# Mutating an antibody Fv against small, acid-soluble spore protein I

Target, small, acid-soluble spore protein I: MDLNLRHAVIANVTGNNQEQLEHTIVDAIQSGEEKMLPGLGVLFEVIWQHASESEKNEMLKTLEGGLKPAE

Starting Fv, with heavy chain (HC) and light chain (LC) each numbered sequentially: VH: EVQLVESGGGLVQPGGSLKLSCAASGFTLLLRTMNWVRQAPGKGLEWVARIESEIFGYDTYYADSVKDRFTISRDDSKNTAYLQMNNLKTEDTAVYYCARNFGFSTSSIEYWGQGTLVTVSS VL: QTVVTQEPSLTVSPGGTVTLTCGSSTGAVTTGNQPNWVQQKPGQAPRGLIGSTRLRYSGTPARFSGSLLGGKAALTLSGVQPEDEAEYYCLLRYSGVQVFGGGTKLTVL

Modelled complex:
């Protein structure tokens, strides 16, 4: 089997319900470890690829707001 | 059914060595961080070591009490984790559990084996 | 040496509410310490209950909740059942290593 990061991340979470997916995301964020970032990136890729245009617009609005300079 | 089965425990003299195995079934070890945790008779739990999955470069971490004497390893093709214990001391006497982390976590320990007893005694 | 401190024992009546705490010798416990809670009944292997401060594993009853409280990790049992009588360990992360507390014996009377 040819293992790559994208396939490994997807295989790890395939079939998980929303509560389990939330746990995975929160755990990765709270770890503070940079090695978790590629895994989070794969999850975001899945979200983006399956999101509607309306959902993408809301995600971008949230992201833009979160990246605004303080004050 | 998810199972973790530890083996390789036994009686050994101080200064001796043992290698513990943790055979996993019902899931692919390849994707999971694995731990060894020990419990001395009548005492609490002590975290011993972890080995992270291939997606994190197989990094290893050890408690100070066992650093340089114990080596955690894994063979994903055999779905098995190991703990090589060298220069054993009487204070290493304990039940040794292997345990699997949740998802990608390197710290959230979810599932535990039944343990294997290591007795270090003259 | 890093020490993780838990109440040695606590008692609660069936149906009652109890909170177990987990303090760190290094200072206030934060989400970055990724608190875990583990249950162990006499003669049995440990069982994971909660990771990442508050997140229940599959099969953990909803009466178990995790939080941060007053600079400590906390495990609250609401509506305690007789089968909850066990020893409870917290586990805190410090950089690359993790340290268990001494455990709390919970007695249900």

The structures and binding outcomes here are all computed predictions, with no experimental measurements behind them.

(1) Phenylalanine in place of LC Leu55 is predicted to make the Fv bind the target far better. In CDR-L2, the leucine rests against target His23 and Val26 on the face of a helix. The phenylalanine keeps both contacts and extends to target Glu22, while LC Ser52 gains a hydrogen bond to target His23. A broad, flat ring probably covers this helical surface more fully than a smaller side chain can. This mutant becomes the template, the design on which further mutations are made.

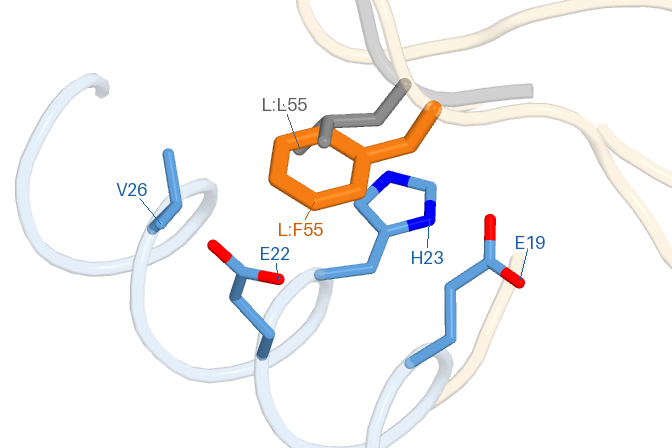
Phenylalanine in place of LC Leu55, with the old side chain gray, the new one orange, and target Glu19, Glu22, His23 and Val26 blue. In every panel, a dashed line is a polar contact in that particular model; some don't hold up in repeat predictions, and the text doesn't count them.

(2) For phenylalanine in place of LC Arg56, the computed effect on binding is neutral. Old and new side chains alike only graze target Glu19, although HC Phe104 picks up contact with target Val9 and LC Arg93 with target Ser31. This CDR-L2 position seems to offer a ring little surface to cover, unlike its neighbor. The template keeps the arginine.

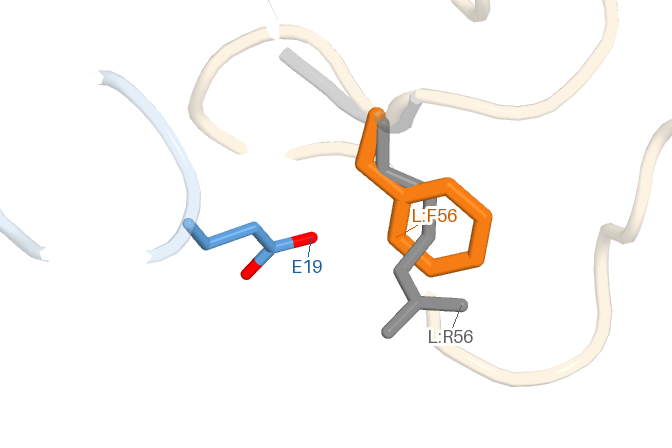
Phenylalanine in place of LC Arg56, shown with target Glu19.

(3) Given arginine in place of HC Ser108, the mutant is expected to fall far short of the template in binding. The serine, in CDR-H3, donates a hydrogen bond to target Asp27. Arginine might look like a natural partner for that acid, but the mutant cannot be placed reliably on the target, so its contacts are unknown. The long side chain may simply not fit where the small hydroxyl sits. The serine stays.

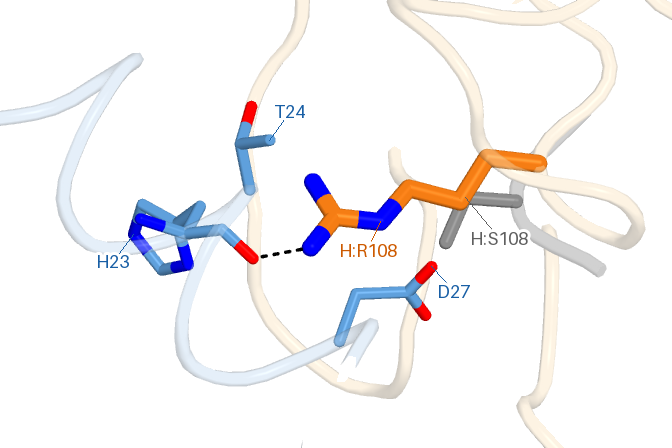
Arginine in place of HC Ser108, shown with target His23, Thr24 and Asp27.

(4) Serine in place of LC Gly32 leaves predicted binding essentially unchanged. This CDR-L1 position has only a glancing contact with target Gln30 before and after the mutation. The added hydroxyl apparently finds no partner, and the template retains glycine.

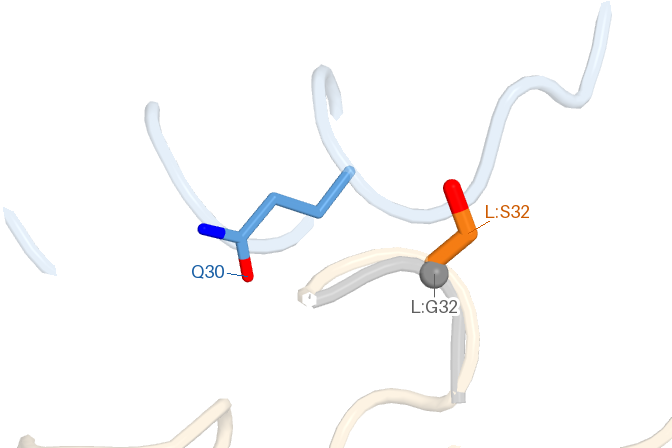
Serine in place of LC Gly32, shown with target Gln30.

(5) Tyrosine in place of LC Gln34 is modelled as strongly unfavorable for binding. The CDR-L1 glutamine hydrogen-bonds to both the backbone and the side chain of target Asp27 and lies against target Gln30 and Ser31. Tyrosine preserves the backbone bond and the packing, and adds a bond to the backbone of target Ser31, but it merely presses against the aspartate side chain. Elsewhere, HC Leu30 meets target Leu3 and HC Thr106 loses its bond to target Glu33. The new contacts probably fail to repay the cost of putting a bulky ring where an amide satisfied an acid. The mutation is dropped.

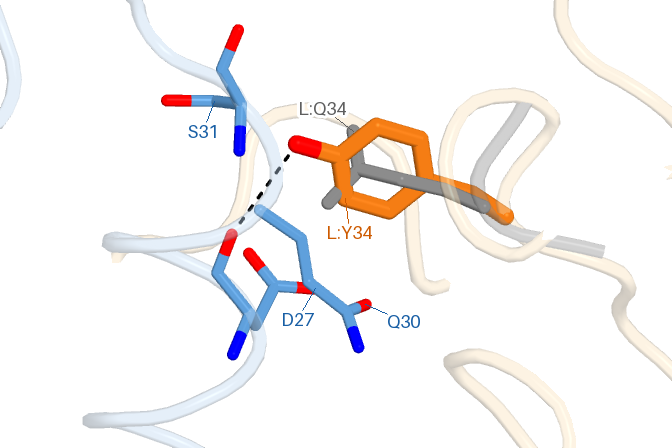
Tyrosine in place of LC Gln34, shown with target Asp27, Gln30 and Ser31.

(6) With asparagine in place of LC Phe55, the mutant is expected to bind less well than the template. Asparagine still touches target His23 but gives up target Glu22 and Val26, and the salt bridge from LC Arg54 to target Glu22 disappears. New hydrogen bonds to target Gln30, from LC Thr53 and the LC Ser52 backbone, do not appear to compensate. Both leucine and asparagine trail phenylalanine, suggesting that the reach of the ring matters. Phenylalanine remains.

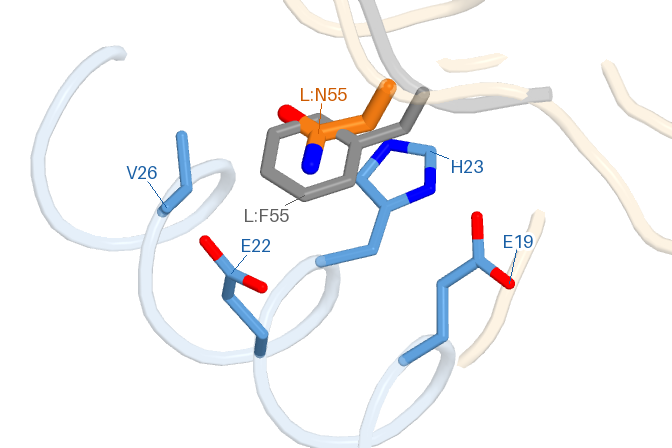
Asparagine in place of LC Phe55, shown with target Glu19, Glu22, His23 and Val26.

(7) Aspartate in place of HC Glu52, together with tyrosine in place of LC Ser52, makes predicted binding far worse. In the template, the CDR-H2 glutamate forms a salt bridge with target Lys35, and the CDR-L2 serine hydrogen-bonds to target His23 and Asp27. No trustworthy structure of the mutant complex emerges. The shorter acid might struggle to reach the lysine, or the tyrosine might crowd the helix, but their effects cannot be separated. Neither is kept.

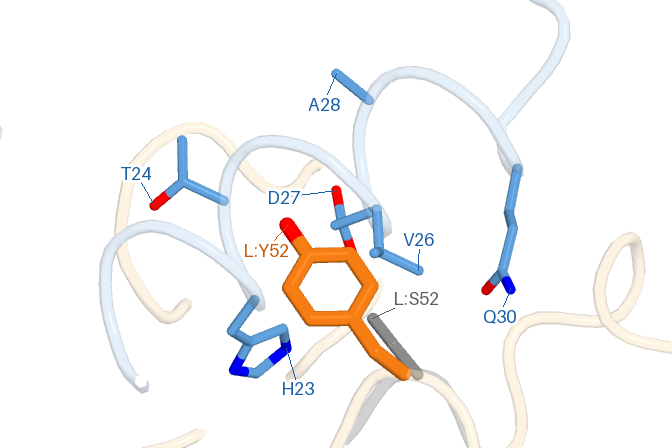
Tyrosine in place of LC Ser52, with the mutant overlaid on the template's pose, shown with target His23, Thr24, Val26, Asp27, Ala28 and Gln30.

(8) Asparagine in place of HC Asp59 has a neutral predicted effect on binding. Removing a negative charge near target Lys35 could be costly, but this CDR-H2 residue hardly reaches the lysine in either form, so there is probably little to lose. HC Phe104 gains contact with target Val9, and the template stands.

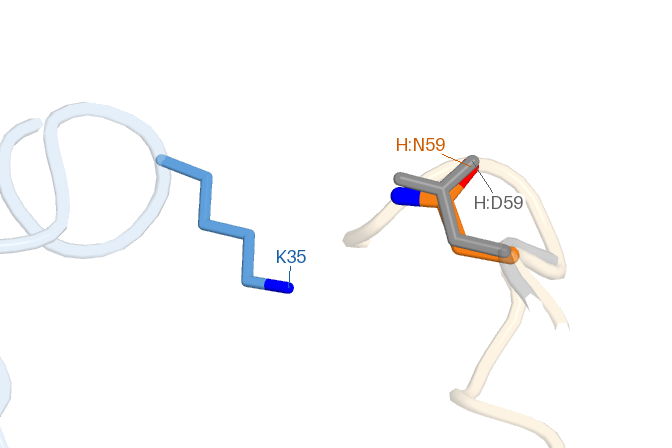
Asparagine in place of HC Asp59, shown with target Lys35.

(9) Given asparagine in place of LC Ser52, binding is expected to fall below that of the template. The serine's hydrogen bonds to target His23 and Asp27 give way to a bond to target Gln30. LC Gln34 also loses its bond to the target Asp27 side chain, HC Thr106 its bond to target Glu33, and LC Thr31 its packing against target Gln30. In exchange, HC Asp59 forms a salt bridge with target Lys35 and HC Ser108 bonds to target His23. Even a modest increase in size here seems to disturb the polar network, and the serine is retained.

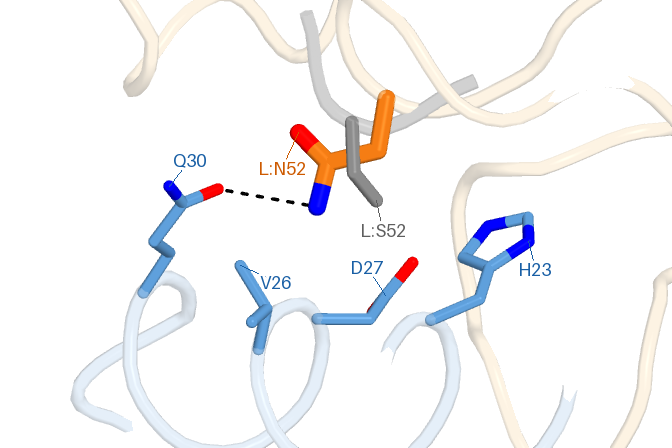
Asparagine in place of LC Ser52, shown with target His23, Val26, Asp27 and Gln30.

(10) Isoleucine in place of HC Phe102 makes no real difference to modelled binding. The CDR-H3 ring spans target Gln20, His23 and Thr24, whereas isoleucine meets only the histidine. New packing of HC Phe104 against target Val9 and HC Ser105 against target Asp27 may offset the loss. The template is unchanged.

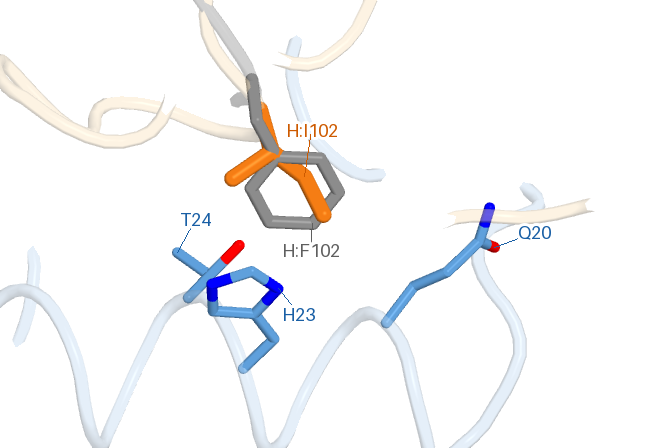
Isoleucine in place of HC Phe102, shown with target Gln20, His23 and Thr24.

(11) For tyrosine in place of HC Arg32, the computed effect on binding is favorable. Both residues only brush target Asn12 from CDR-H1, so direct contact does not explain the gain. HC Ile55 trades target Leu3 for Ala8 and Val9, HC Phe104 also reaches that valine, and HC Thr106 loses its bond to target Glu33. The tyrosine may act indirectly, helping neighboring loops settle onto a nonpolar patch. This mutant becomes the template.

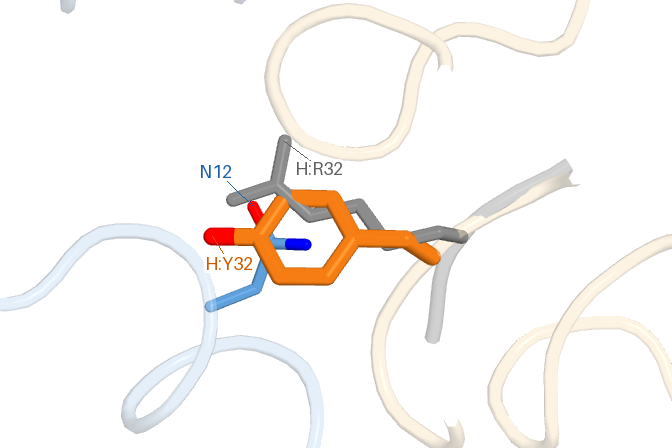
Tyrosine in place of HC Arg32, shown with target Asn12.

(12) With serine in place of HC Leu30 and asparagine in place of HC Thr33, the mutant is expected to surpass the template in binding. Neither CDR-H1 position holds a lasting contact with the target, before or after. In CDR-H3, however, HC Thr106 regains its hydrogen bond to target Glu33 and HC Ser108 adds a bond to target His23. An effect on loop shape is plausible, though neither mutation can be credited alone. Both enter the template.

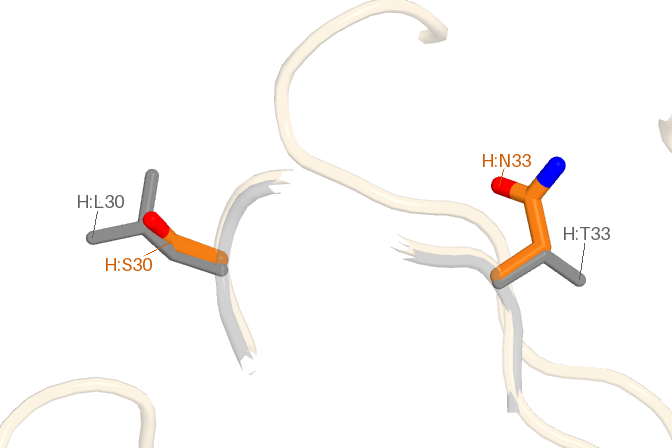
Serine in place of HC Leu30 and asparagine in place of HC Thr33, with no target residue near enough to draw.

(13) Methionine in place of HC Phe104, combined with asparagine in place of HC Ser108, leaves predicted binding about the same. The CDR-H3 phenylalanine nestles among target Val9, Asn12, Val13, Thr24, Met36, Gly39 and Leu43, and its backbone bonds to target Asn12. Methionine retains only the packing against target Val9 and Asn12, and HC Leu31, Ile55 and Phe102 also lose some contact. Why this costs so little is not evident from the contacts. The new asparagine preserves the bonds to target His23 and Asp27, suggesting that a compact polar residue fits where arginine does not. Neither mutation is adopted.

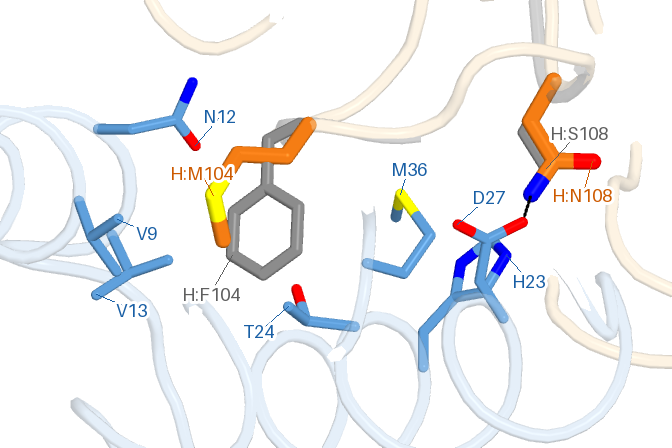
Methionine in place of HC Phe104 and asparagine in place of HC Ser108, shown with target Val9, Asn12, Val13, His23, Thr24, Asp27 and Met36.

(14) Arginine in place of HC Gly103 plus glycine in place of HC Ser105 is modelled as highly unfavorable for binding. HC Gly103 bonds through its backbone to target Asn12, while the arginine lies against target Asn12 and Asn16, bonding to the backbone of the former and the side chain of the latter. Removing the serine hydroxyl eliminates a bond to target Asp27. Target Glu33 loses its bond with HC Thr106 and ends up near the like-charged HC Glu52, although LC Gln34 gains packing against target Gln30. The missing hydroxyl or a reshaped CDR-H3 could be responsible, and both mutations are discarded.

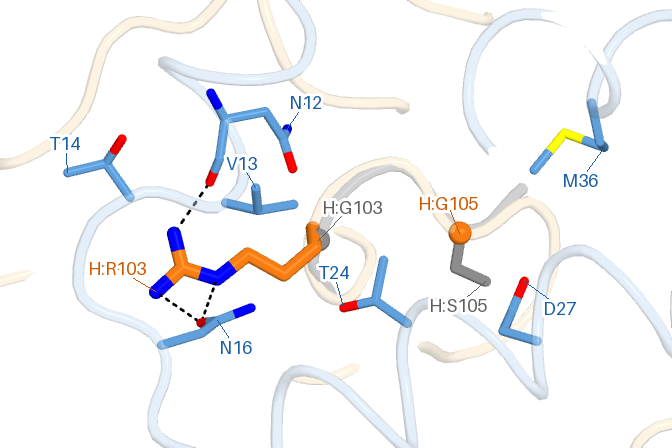
Arginine in place of HC Gly103 and glycine in place of HC Ser105, shown with target residues including Asn12, Asn16 and Asp27.

(15) Given valine in place of HC Ser107, the mutant is expected to match the template in binding. The CDR-H3 serine hydrogen-bonds to target Asp27, which valine only skims. HC Thr106 lets go of target Glu33 and Met36, while LC Gln34 gains contact with target Gln30. This serine may be dispensable because the aspartate keeps its other partners. The template stays as it is.

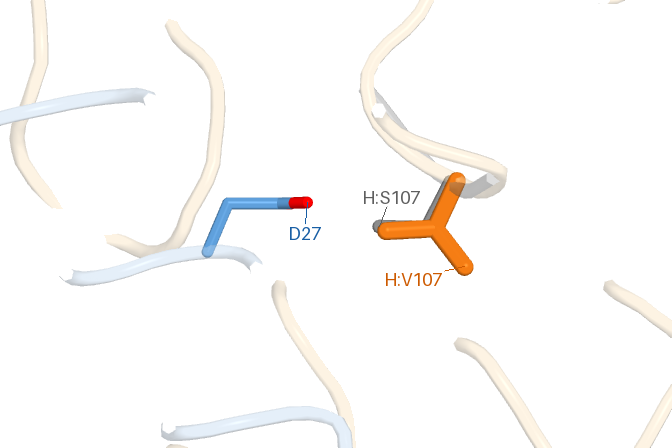
Valine in place of HC Ser107, shown with target Asp27.

(16) Methionine in place of HC Ile55 is predicted to make the Fv bind no differently. The CDR-H2 isoleucine covers target Leu5, Ala8 and Val9, and methionine keeps all but the alanine. HC Leu31 loses packing with target Asn12, as does HC Phe104 with target Val9. The patch seems to accept either nonpolar side chain, and isoleucine is kept.

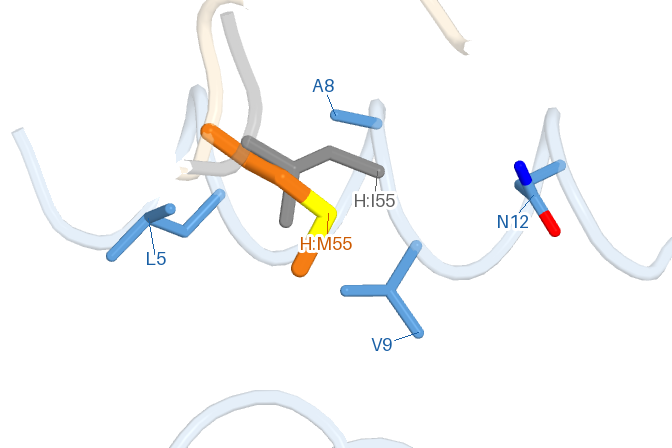
Methionine in place of HC Ile55, shown with target Leu5, Ala8, Val9 and Asn12.

The best design overall is mutant 12, which carries LC Phe55 with HC Ser30, Tyr32 and Asn33. Its interface is modelled with confidence, and it is predicted to bind far better than the starting Fv.

Final sequence: VH: EVQLVESGGGLVQPGGSLKLSCAASGFTLSLYNMNWVRQAPGKGLEWVARIESEIFGYDTYYADSVKDRFTISRDDSKNTAYLQMNNLKTEDTAVYYCARNFGFSTSSIEYWGQGTLVTVSS VL: QTVVTQEPSLTVSPGGTVTLTCGSSTGAVTTGNQPNWVQQKPGQAPRGLIGSTRFRYSGTPARFSGSLLGGKAALTLSGVQPEDEAEYYCLLRYSGVQVFGGGTKLTVL

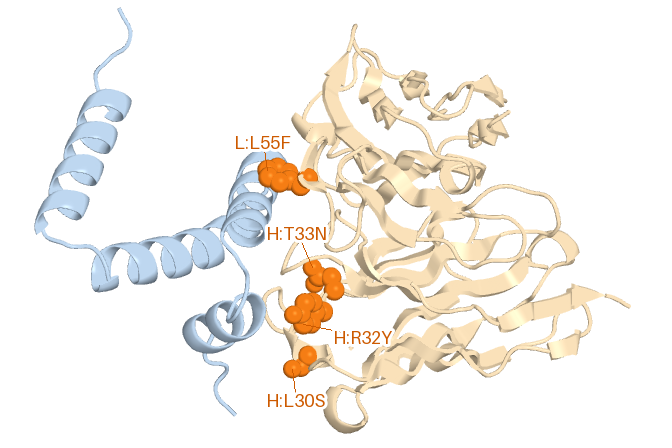
The whole final complex, with the target pale blue, the Fv pale orange, and side chains that differ from the start as orange spheres.

Against this target, the predictions favor compact hydrogen-bonding side chains around target His23 and Asp27: serine at LC 52, glutamine at LC 34, and serine or asparagine at HC 108. HC Ser105 belongs to the same network, though it is never changed alone, while HC Ser107 appears replaceable. Beside this polar center, the clearest preference is for an aromatic ring at LC 55, lying across target Glu22, His23 and Val26.

The favored model also sets nonpolar HC Leu31, Ile55 and Phe104 against the target helix that bears Ala8 and Val9, with methionine tolerated at the latter two positions. Charges are paired, HC Glu52 with target Lys35, LC Arg54 with target Glu22 and LC Arg93 with target Glu33, although no mutant isolates their value. In CDR-H1, the predictions prefer HC Tyr32, which rests on target Asn12 in the final model, and the combination of HC Ser30 and Asn33. They argue against shrinking LC Phe55, against pairing HC Arg103 with Gly105, and above all against crowding target Asp27 with bulky side chains, even when these bring new contacts or an opposite charge.